Researcher: A binder at this site has to cover exposed leucines while accommodating the charged and polar side chains around them. The target is a predicted NTP binding protein from Bordetella, containing a STAS domain, and the binder is a 93-residue minibinder.

Target sequence: MVRFHTLRLDGELNIYRAQDTRQQLLRTVAGLASQPEPQALDIDLSGVSEIDTSGVQLLLATMRYAQSQGMDTRLVRHSVAVVEAMTLLGLDGYLSNTPQGKAAVQTQAPRPSADF

Starting binder: MSKEEFEKEIYDLIDELAKKYGLKIKKGEYSIKDLAELGNKLSEEDILKLAEKFREYVEEYSEEVLEEIKNGPPPRSYAIDAYLKRRRKAKKQ

Predicted structure:
């Protein structure tokens, strides 16, 4: 059974906050990966008011790190700032096809892949 | 392609664009100020060339990026960041 977790990022996802954001993302993935049941992680970007290349790099690296740990990961509810930066960089394919985010996991129901 | 080869291609393109836009940037001595000035002058067509190289690096070396960001941003991203800020500033007007 897969457990579902949502982590929301707020404010500026940029170079000035990069170390703090990096620590938050890595701790979250490591904590979820250490659990005995499979985990799925949605990263909710609805509160992201600004993003730069550091923010984009952190998101992609975190998704790939989580995937290497067997974890399904999506970027969801992306703000206009996120869409614009990801599109400029040709990385908008990493954005979820389902713009609605999910509430924090309270059930163990499976969720569909974002790539259906 | 190795990480070093990707980085060389990115900085070679930065050097090429700097020359195109009349900026005197000494190869290998990139400052935030100089690269931000470049990003402020780049056309959309030219920033897309730099963005494509940036994307290729990030997709190939994503785990290394987590470690690099620990120590702050490398200079290869400065022009793109300045361009993004320029675009957002223009849209608010």
């Amino acid at each position: 059974m897969v457990r579902f977790h949502t982590l929301r990022l707020d404010g500026e996802l940029n170079i000035y906050r990069a170390q703090d954001t990096r620590q938050q993302l890595l701790r979250t993935v490591a904590g979820l990966a250490s659990q005995p049941e499979p985990q799925a992680l949605d990263i909710d970007l609805s509160g992201v008011s600004e993003i730069d290349t550091s923010g984009v790099q952190l998101l992609l690296a975190t998704m790939r790190y989580a995937q290497s740990q067997g974890m399904d990961t999506r970027l969801v509810r992306h703000s206009v700032a996120v869409v614009e930066a990801m599109t400029l960089l040709g990385l908008d394919g990493y954005l979820s096809n389902t713009p609605q985010g999910k509430a924090a996991v309270q059930t163990q129901a499976p969720r569909p892949s974002a790539d259906f | 392609m190795s990480k070093e080869e990707f980085e060389k291609e990115i900085y070679d393109l930065i050097d090429e664009l700097a020359k195109k836009y009349g900026l005197k940037i000494k190869k290998g001595e990139y400052s935030i100020k100089d690269l931000a000035e470049l990003g402020n002058k780049l056309s959309e067509e030219d920033i897309l060339k730099l963005a494509e190289k940036f994307r290729e690096y990030v997709e190939e070396y994503s785990e290394e990026v987590l470690e690099e960001i620990k120590n702050g941003p490398p200079p290869r991203s400065y022009a793109i960041d300045a361009y993004l800020k320029r675009r957002r500033k223009a849209k608010k007007q």

Modeller: Every structure and binding outcome here is computed, not measured.

Researcher: Is the binder with I to M at position 69 and L to N at position 84 worse than the starting design?

Modeller: Yes, it is predicted to be far worse. I69 originally lies against target A18, Q57 and L58, and binder L84 against target L88. The variant has no reliable placement, so neither mutation can be singled out.

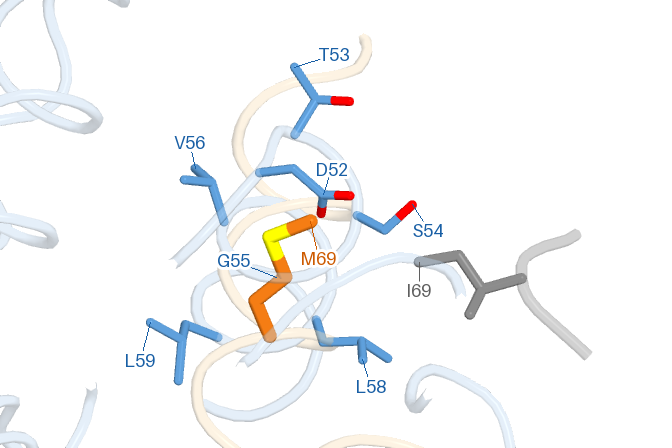
I to M at position 69 on the earlier pose, old side chain gray and new orange, with target S54 and L58 among the residues in blue. In every panel, a dashed line is a polar contact in that particular model; the discussion ignores those that don't recur across predictions.

Researcher: With E to D at position 63 and L to P at position 84, which way would binding move?

Modeller: Sharply downward, in the prediction, with no dependable pose. Binder E63 has no steady contact to lose. Proline may disrupt helix 5 where it meets target L88.

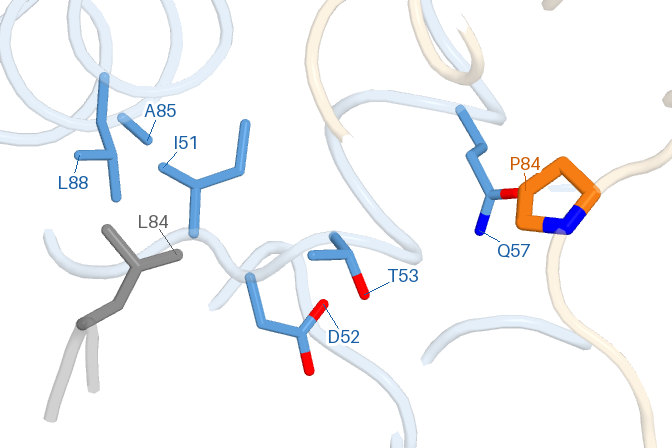
L to P at position 84 on the earlier pose, near target A85 and L88.

Researcher: Rate F to Y at position 54 with I to L at position 69: helps, hurts, or neutral?

Modeller: It hurts predicted binding badly, leaving the placement uncertain. Binder F54, in helix 3, sits against target T53, Q57 and L89. An added hydroxyl may fit poorly there, though the altered branching at binder position 69 could also matter.

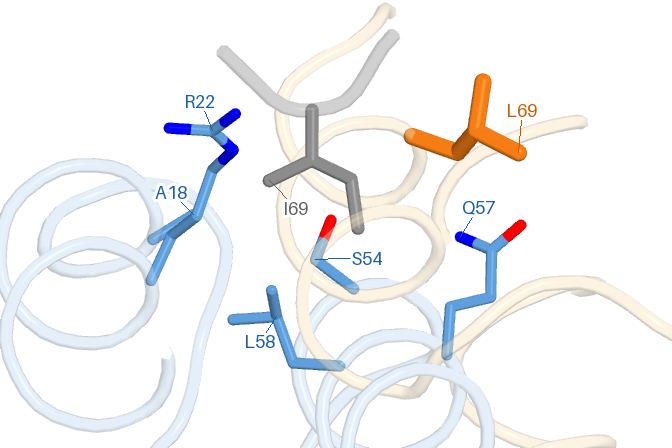
I to L at position 69 on the earlier pose, near target A18, Q57 and L58.

Researcher: Could A to D at position 51 and E to V at position 67 tighten the hold?

Modeller: No, a much looser hold is predicted, without a convincing pose. Binder A51 touches target L89, probably a poor neighbor for a charge, and valine cannot keep binder E67's salt bridge to target R22.

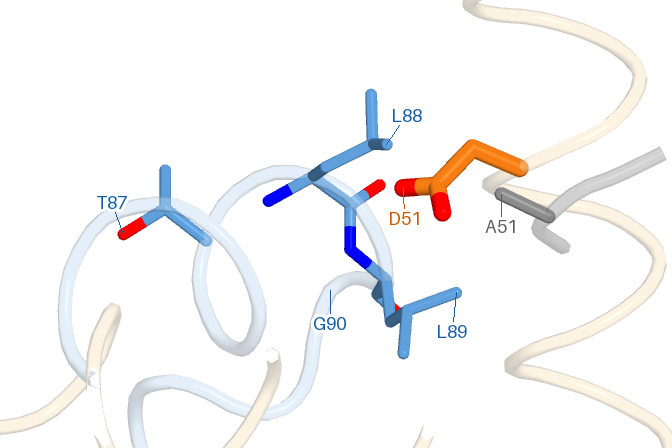
A to D at position 51 on the earlier pose, near target L88 and L89.

Researcher: Would L to G at position 84 and K to R at position 91 strengthen the grip?

Modeller: No, the modelled grip weakens greatly, and no trustworthy pose emerges. Arginine retains the charge that pairs with target E84. Glycine seems the likelier cause, since it removes the side chain covering target L88 and tends to loosen helices.

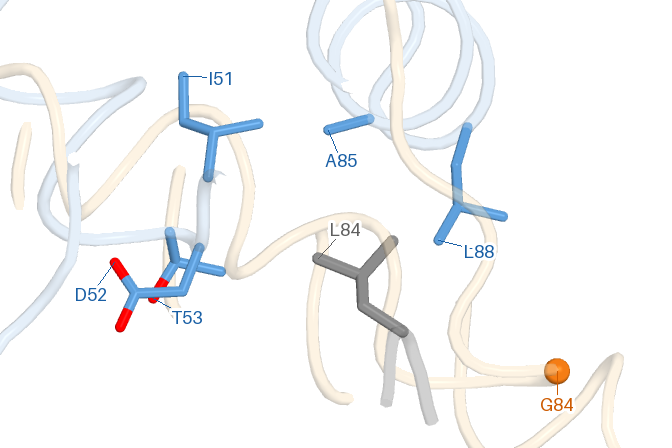
L to G at position 84 on the earlier pose, near target A85 and L88.

Researcher: Do E to P at position 63 and L to M at position 66 improve recognition?

Modeller: No, predicted recognition is essentially unaffected. In helix 4, binder M66 keeps target A61 and adds Y65, but loses a backbone hydrogen bond to target R22 as the pose shifts. Binder position 63 still has no steady partner.

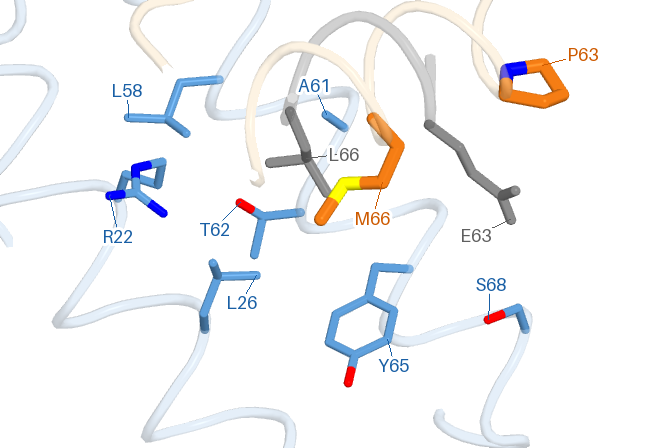
L to M at position 66 and E to P at position 63, with target R22, A61 and Y65.

Researcher: Is the variant with L to M at position 48 and E to M at position 67 worse?

Modeller: Yes, far worse by prediction, with no settled placement. Binder L48 only grazes target L88, and replacing binder E67 removes the charge facing target R22. Those contacts alone hardly explain so large a drop.

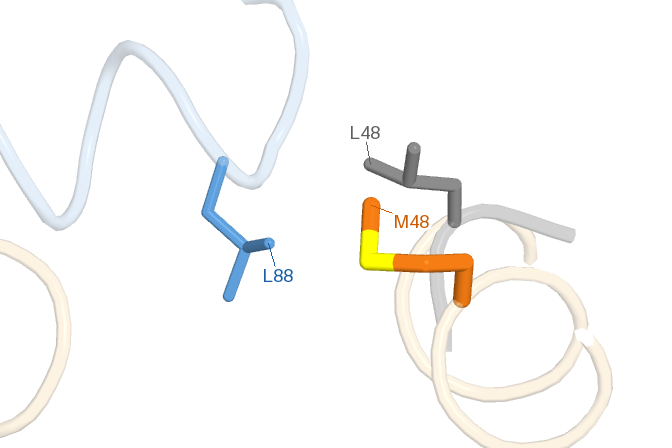
L to M at position 48 on the earlier pose, near target L88.

Researcher: If the binder acquires R to K at position 55 and K to E at position 70, where does binding go?

Modeller: Probably nowhere; the prediction stays flat. Binder K55 keeps target L91 and adds G90. Target R22 gains a salt bridge to binder E70 but loses the one to E67, which may be an even trade.

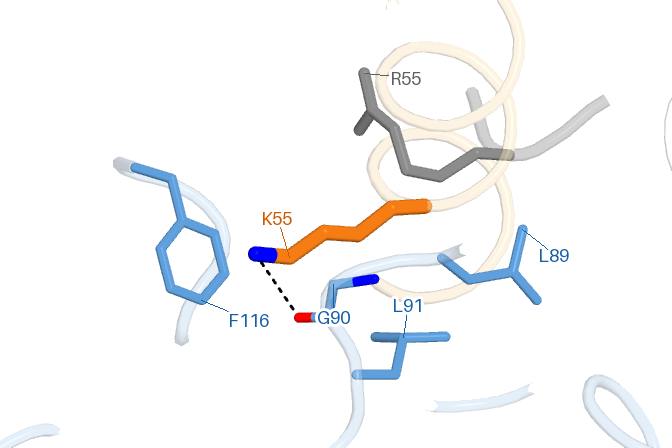
R to K at position 55, near target L89, G90 and L91.

Researcher: How do V to D at position 65 and D to L at position 81 rate?

Modeller: They hurt predicted binding severely, and the pose becomes unreliable. Leucine's side chain cannot replace binder D81's hydrogen bonding to target T53, although it removes a like charge near target D52. Binder position 65 also becomes charged where valine meets target Q57. Either could be costly.

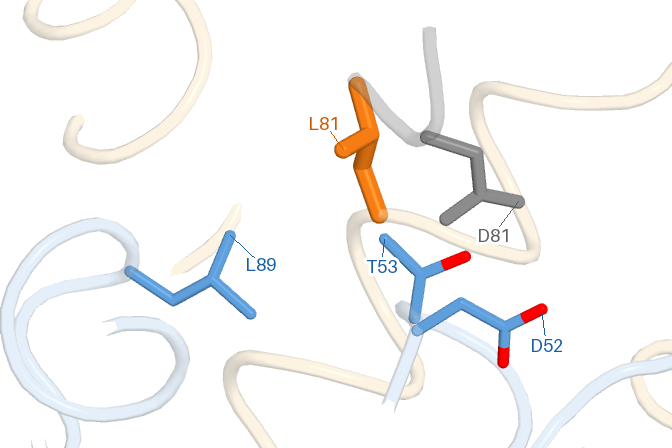
D to L at position 81 on the earlier pose, near target D52 and T53.

Researcher: Could L to R at position 66 and K to E at position 70 give a tighter hold?

Modeller: No, the computed hold is looser. The pose shifts, binder R66 loses leucine's contacts with target R22 and A61, and binder E70 merely brushes target R22 and L26. Since that glutamate is tolerated in the earlier pairing, the new arginine is the likelier cause.

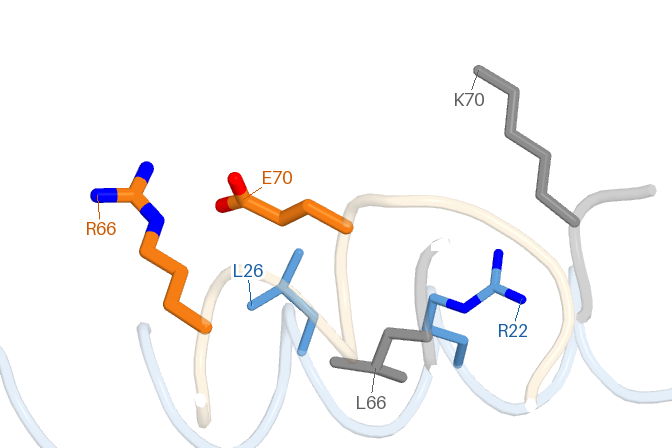
L to R at position 66 and K to E at position 70 on the new pose, with target R22 and L26.

Researcher: Would V to F at position 58 and K to F at position 70 strengthen binding?

Modeller: No, predicted binding stays roughly level. Binder F58 adds target V56, L89 and L91, while binder F70 adds target A61 and Y65. However, the pose shifts and binder S62, V65 and L66 lose contacts, perhaps cancelling the gains.

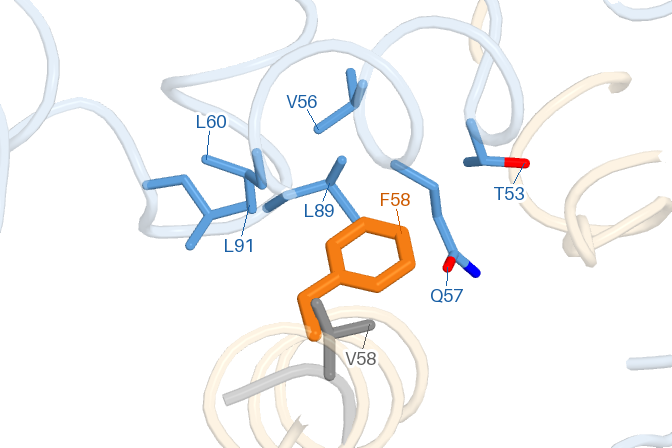
V to F at position 58 on the new pose, near target V56, L60 and L91.

Researcher: Do R to F at position 55 and D to E at position 81 improve recognition?

Modeller: No, predicted recognition worsens greatly, with no credible pose. Binder R55 originally rests on target L91. The longer acid at binder position 81 may misalign the hydrogen bonds to target T53, but the two effects cannot be separated.

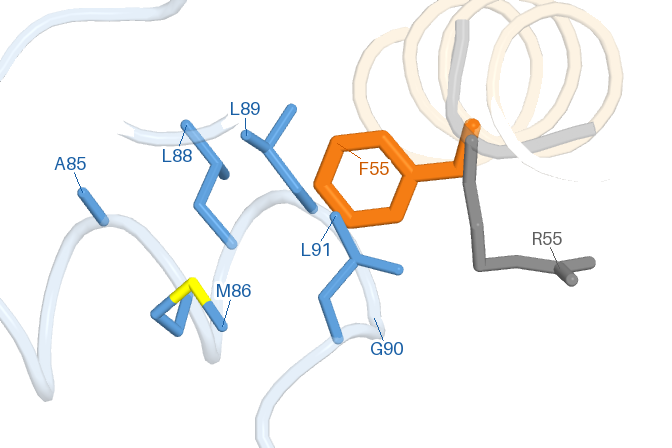
R to F at position 55 on the earlier pose, near target L89, G90 and L91.

Researcher: Is F to H at position 54 with V to Q at position 58 worse than the best design so far, still the starting one?

Modeller: Yes, worse in the prediction. Binder H54 keeps target L89 but loses T53 and Q57. Binder Q58 gains a hydrogen bond to target Q57, apparently too little compensation for making this patch more polar.

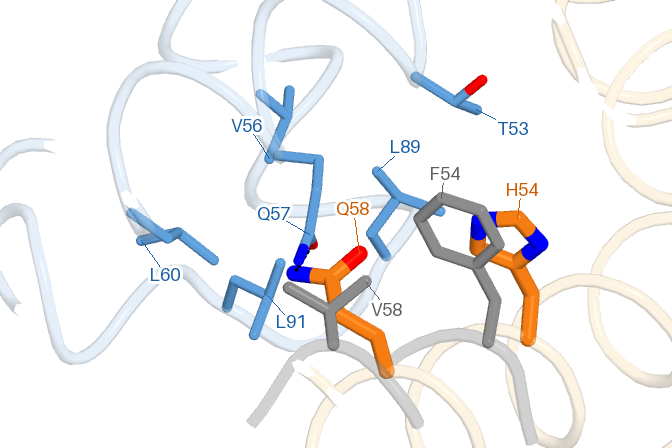
V to Q at position 58 and F to H at position 54, near target Q57, L60 and L89.

Researcher: With K to M at position 70 and K to R at position 91, which way would binding move?

Modeller: Upward, by prediction, so both carry forward in the best design so far. Binder M70 reaches target A18 and Q19 as well as R22, suggesting that a flexible, uncharged chain fits there. Binder R91 keeps the salt bridge to target E84 and adds V80, while binder R87 also pairs with that glutamate. Neither mutation earns the credit alone.

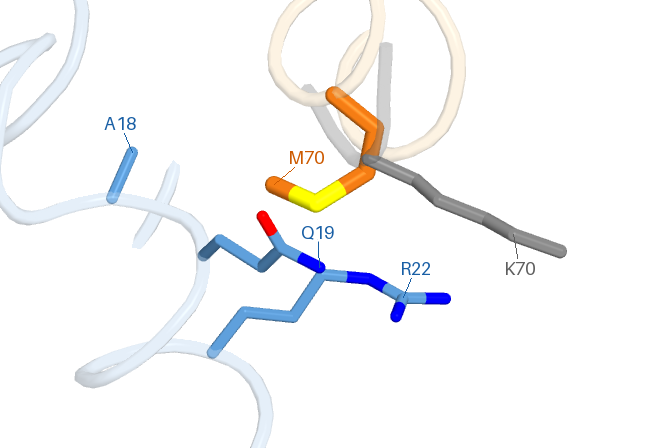
K to M at position 70, near target A18, Q19 and R22.

Researcher: Do V to Y at position 58 and M to W at position 70 help, hurt, or neither?

Modeller: They are predicted to be neutral. Binder Y58 adds target V56 and L60, while binder W70 trades target A18 and Q19 for a patch including L26 and A61. The pose shifts and binder F54 loses target T53 and Q57, so bulk again seems to redistribute contact.

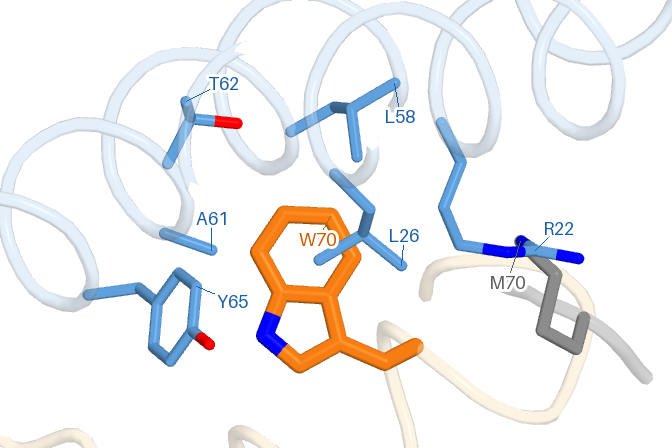
M to W at position 70 on the new pose, near target R22, L26 and A61.

Researcher: Could I to Q at position 69 and Y to Q at position 83 tighten the hold?

Modeller: No, the modelled hold stays similar. Binder Q69 gives up target S54 and Q57 and only skims R22, while binder Q83 leaves target L88. New contacts in the shifted pose, including binder S62 against target L60, may compensate.

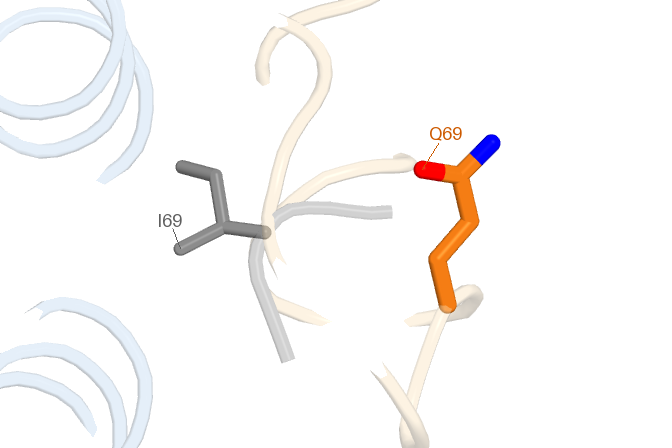
I to Q at position 69 on the new pose, with no target residue near enough to draw.

Researcher: Would V to I at position 65 and R to K at position 91 strengthen the grip?

Modeller: No, the predicted grip weakens. Binder I65 keeps target Q57 and adds A61. Binder K91 still pairs with target E84 but loses V80, and binder R87 loses its salt bridge. That suggests arginine supports this charged patch, without isolating its effect.

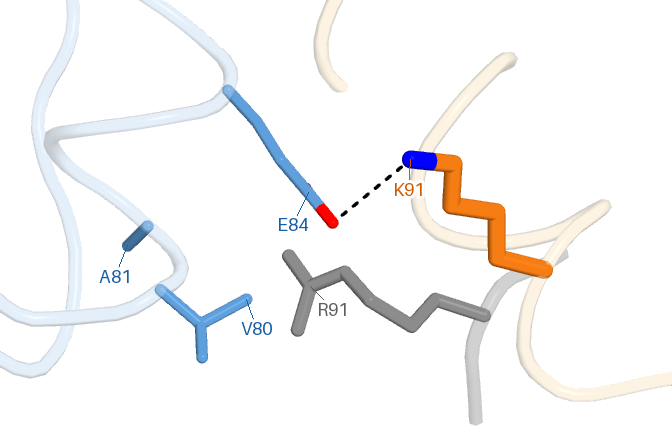
R to K at position 91, near target V80, A81 and E84.

Researcher: Do E to K at position 56 and V to I at position 58 improve recognition?

Modeller: Yes, predicted recognition improves, and both carry forward. Binder I58 keeps target Q57 and reaches L60, plausibly because one extra carbon fills a small gap. Binder position 56 makes no steady contact either way, though its charge reversal could contribute.

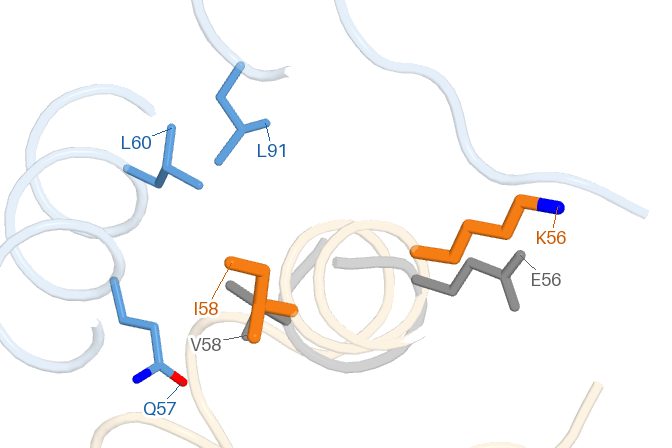
V to I at position 58 and E to K at position 56, with target Q57, L60 and L91.

Researcher: Is F to Y at position 54 with S to L at position 62 worse than the best design so far?

Modeller: Yes, it is computed to be worse. Binder Y54 gains a hydrogen bond to target Q57, while binder L62 trades one to target R64 for packing against L60, A61 and R64. The pose shifts and binder I58 loses target L60, which may contribute to the drop.

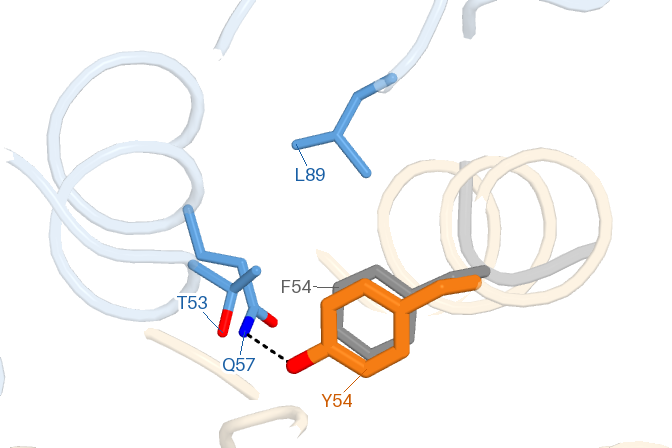
F to Y at position 54, near target T53, Q57 and L89.

Researcher: Which design is best overall?

Modeller: The predictions favor the one combining E to K at position 56, V to I at position 58, K to M at position 70 and K to R at position 91.

Final binder: MSKEEFEKEIYDLIDELAKKYGLKIKKGEYSIKDLAELGNKLSEEDILKLAEKFRKYIEEYSEEVLEEIMNGPPPRSYAIDAYLKRRRKARKQ

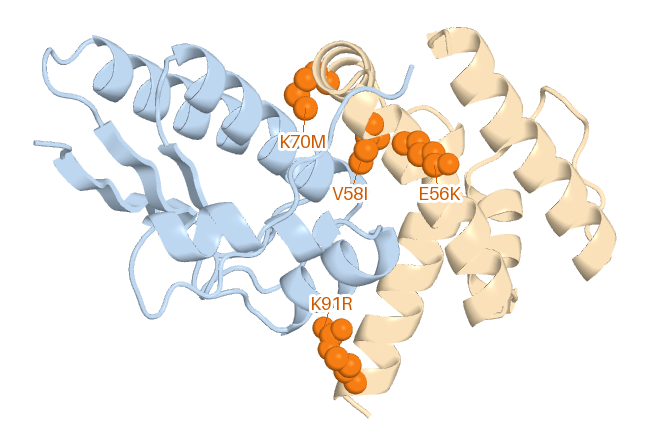
The final complex, target pale blue and binder pale orange, with side chains that differ from the start as orange spheres.

Researcher: What does this target want from a binder?

Modeller: Because the mutations come in pairs, individual preferences are inferences. The predictions favor a nonpolar center, with small A51, aromatic F54, medium-sized I58 and L84 on the binder covering target T53, Q57, L60, L88 and L89. Around it, they favor flexible binder M70 beside target A18, Q19 and R22, short binder D81 hydrogen bonding to target T53, and positively charged binder R87 and R91 facing target E84.

They disfavor variants that add polarity at binder position 54, put charges at 51, 65 or 66, or replace binder E67, D81 or L84. Variants with large rings at binder positions 58 and 70 shift the pose without predicted benefit. Overall, the predictions favor modest changes that extend packing while preserving the pose.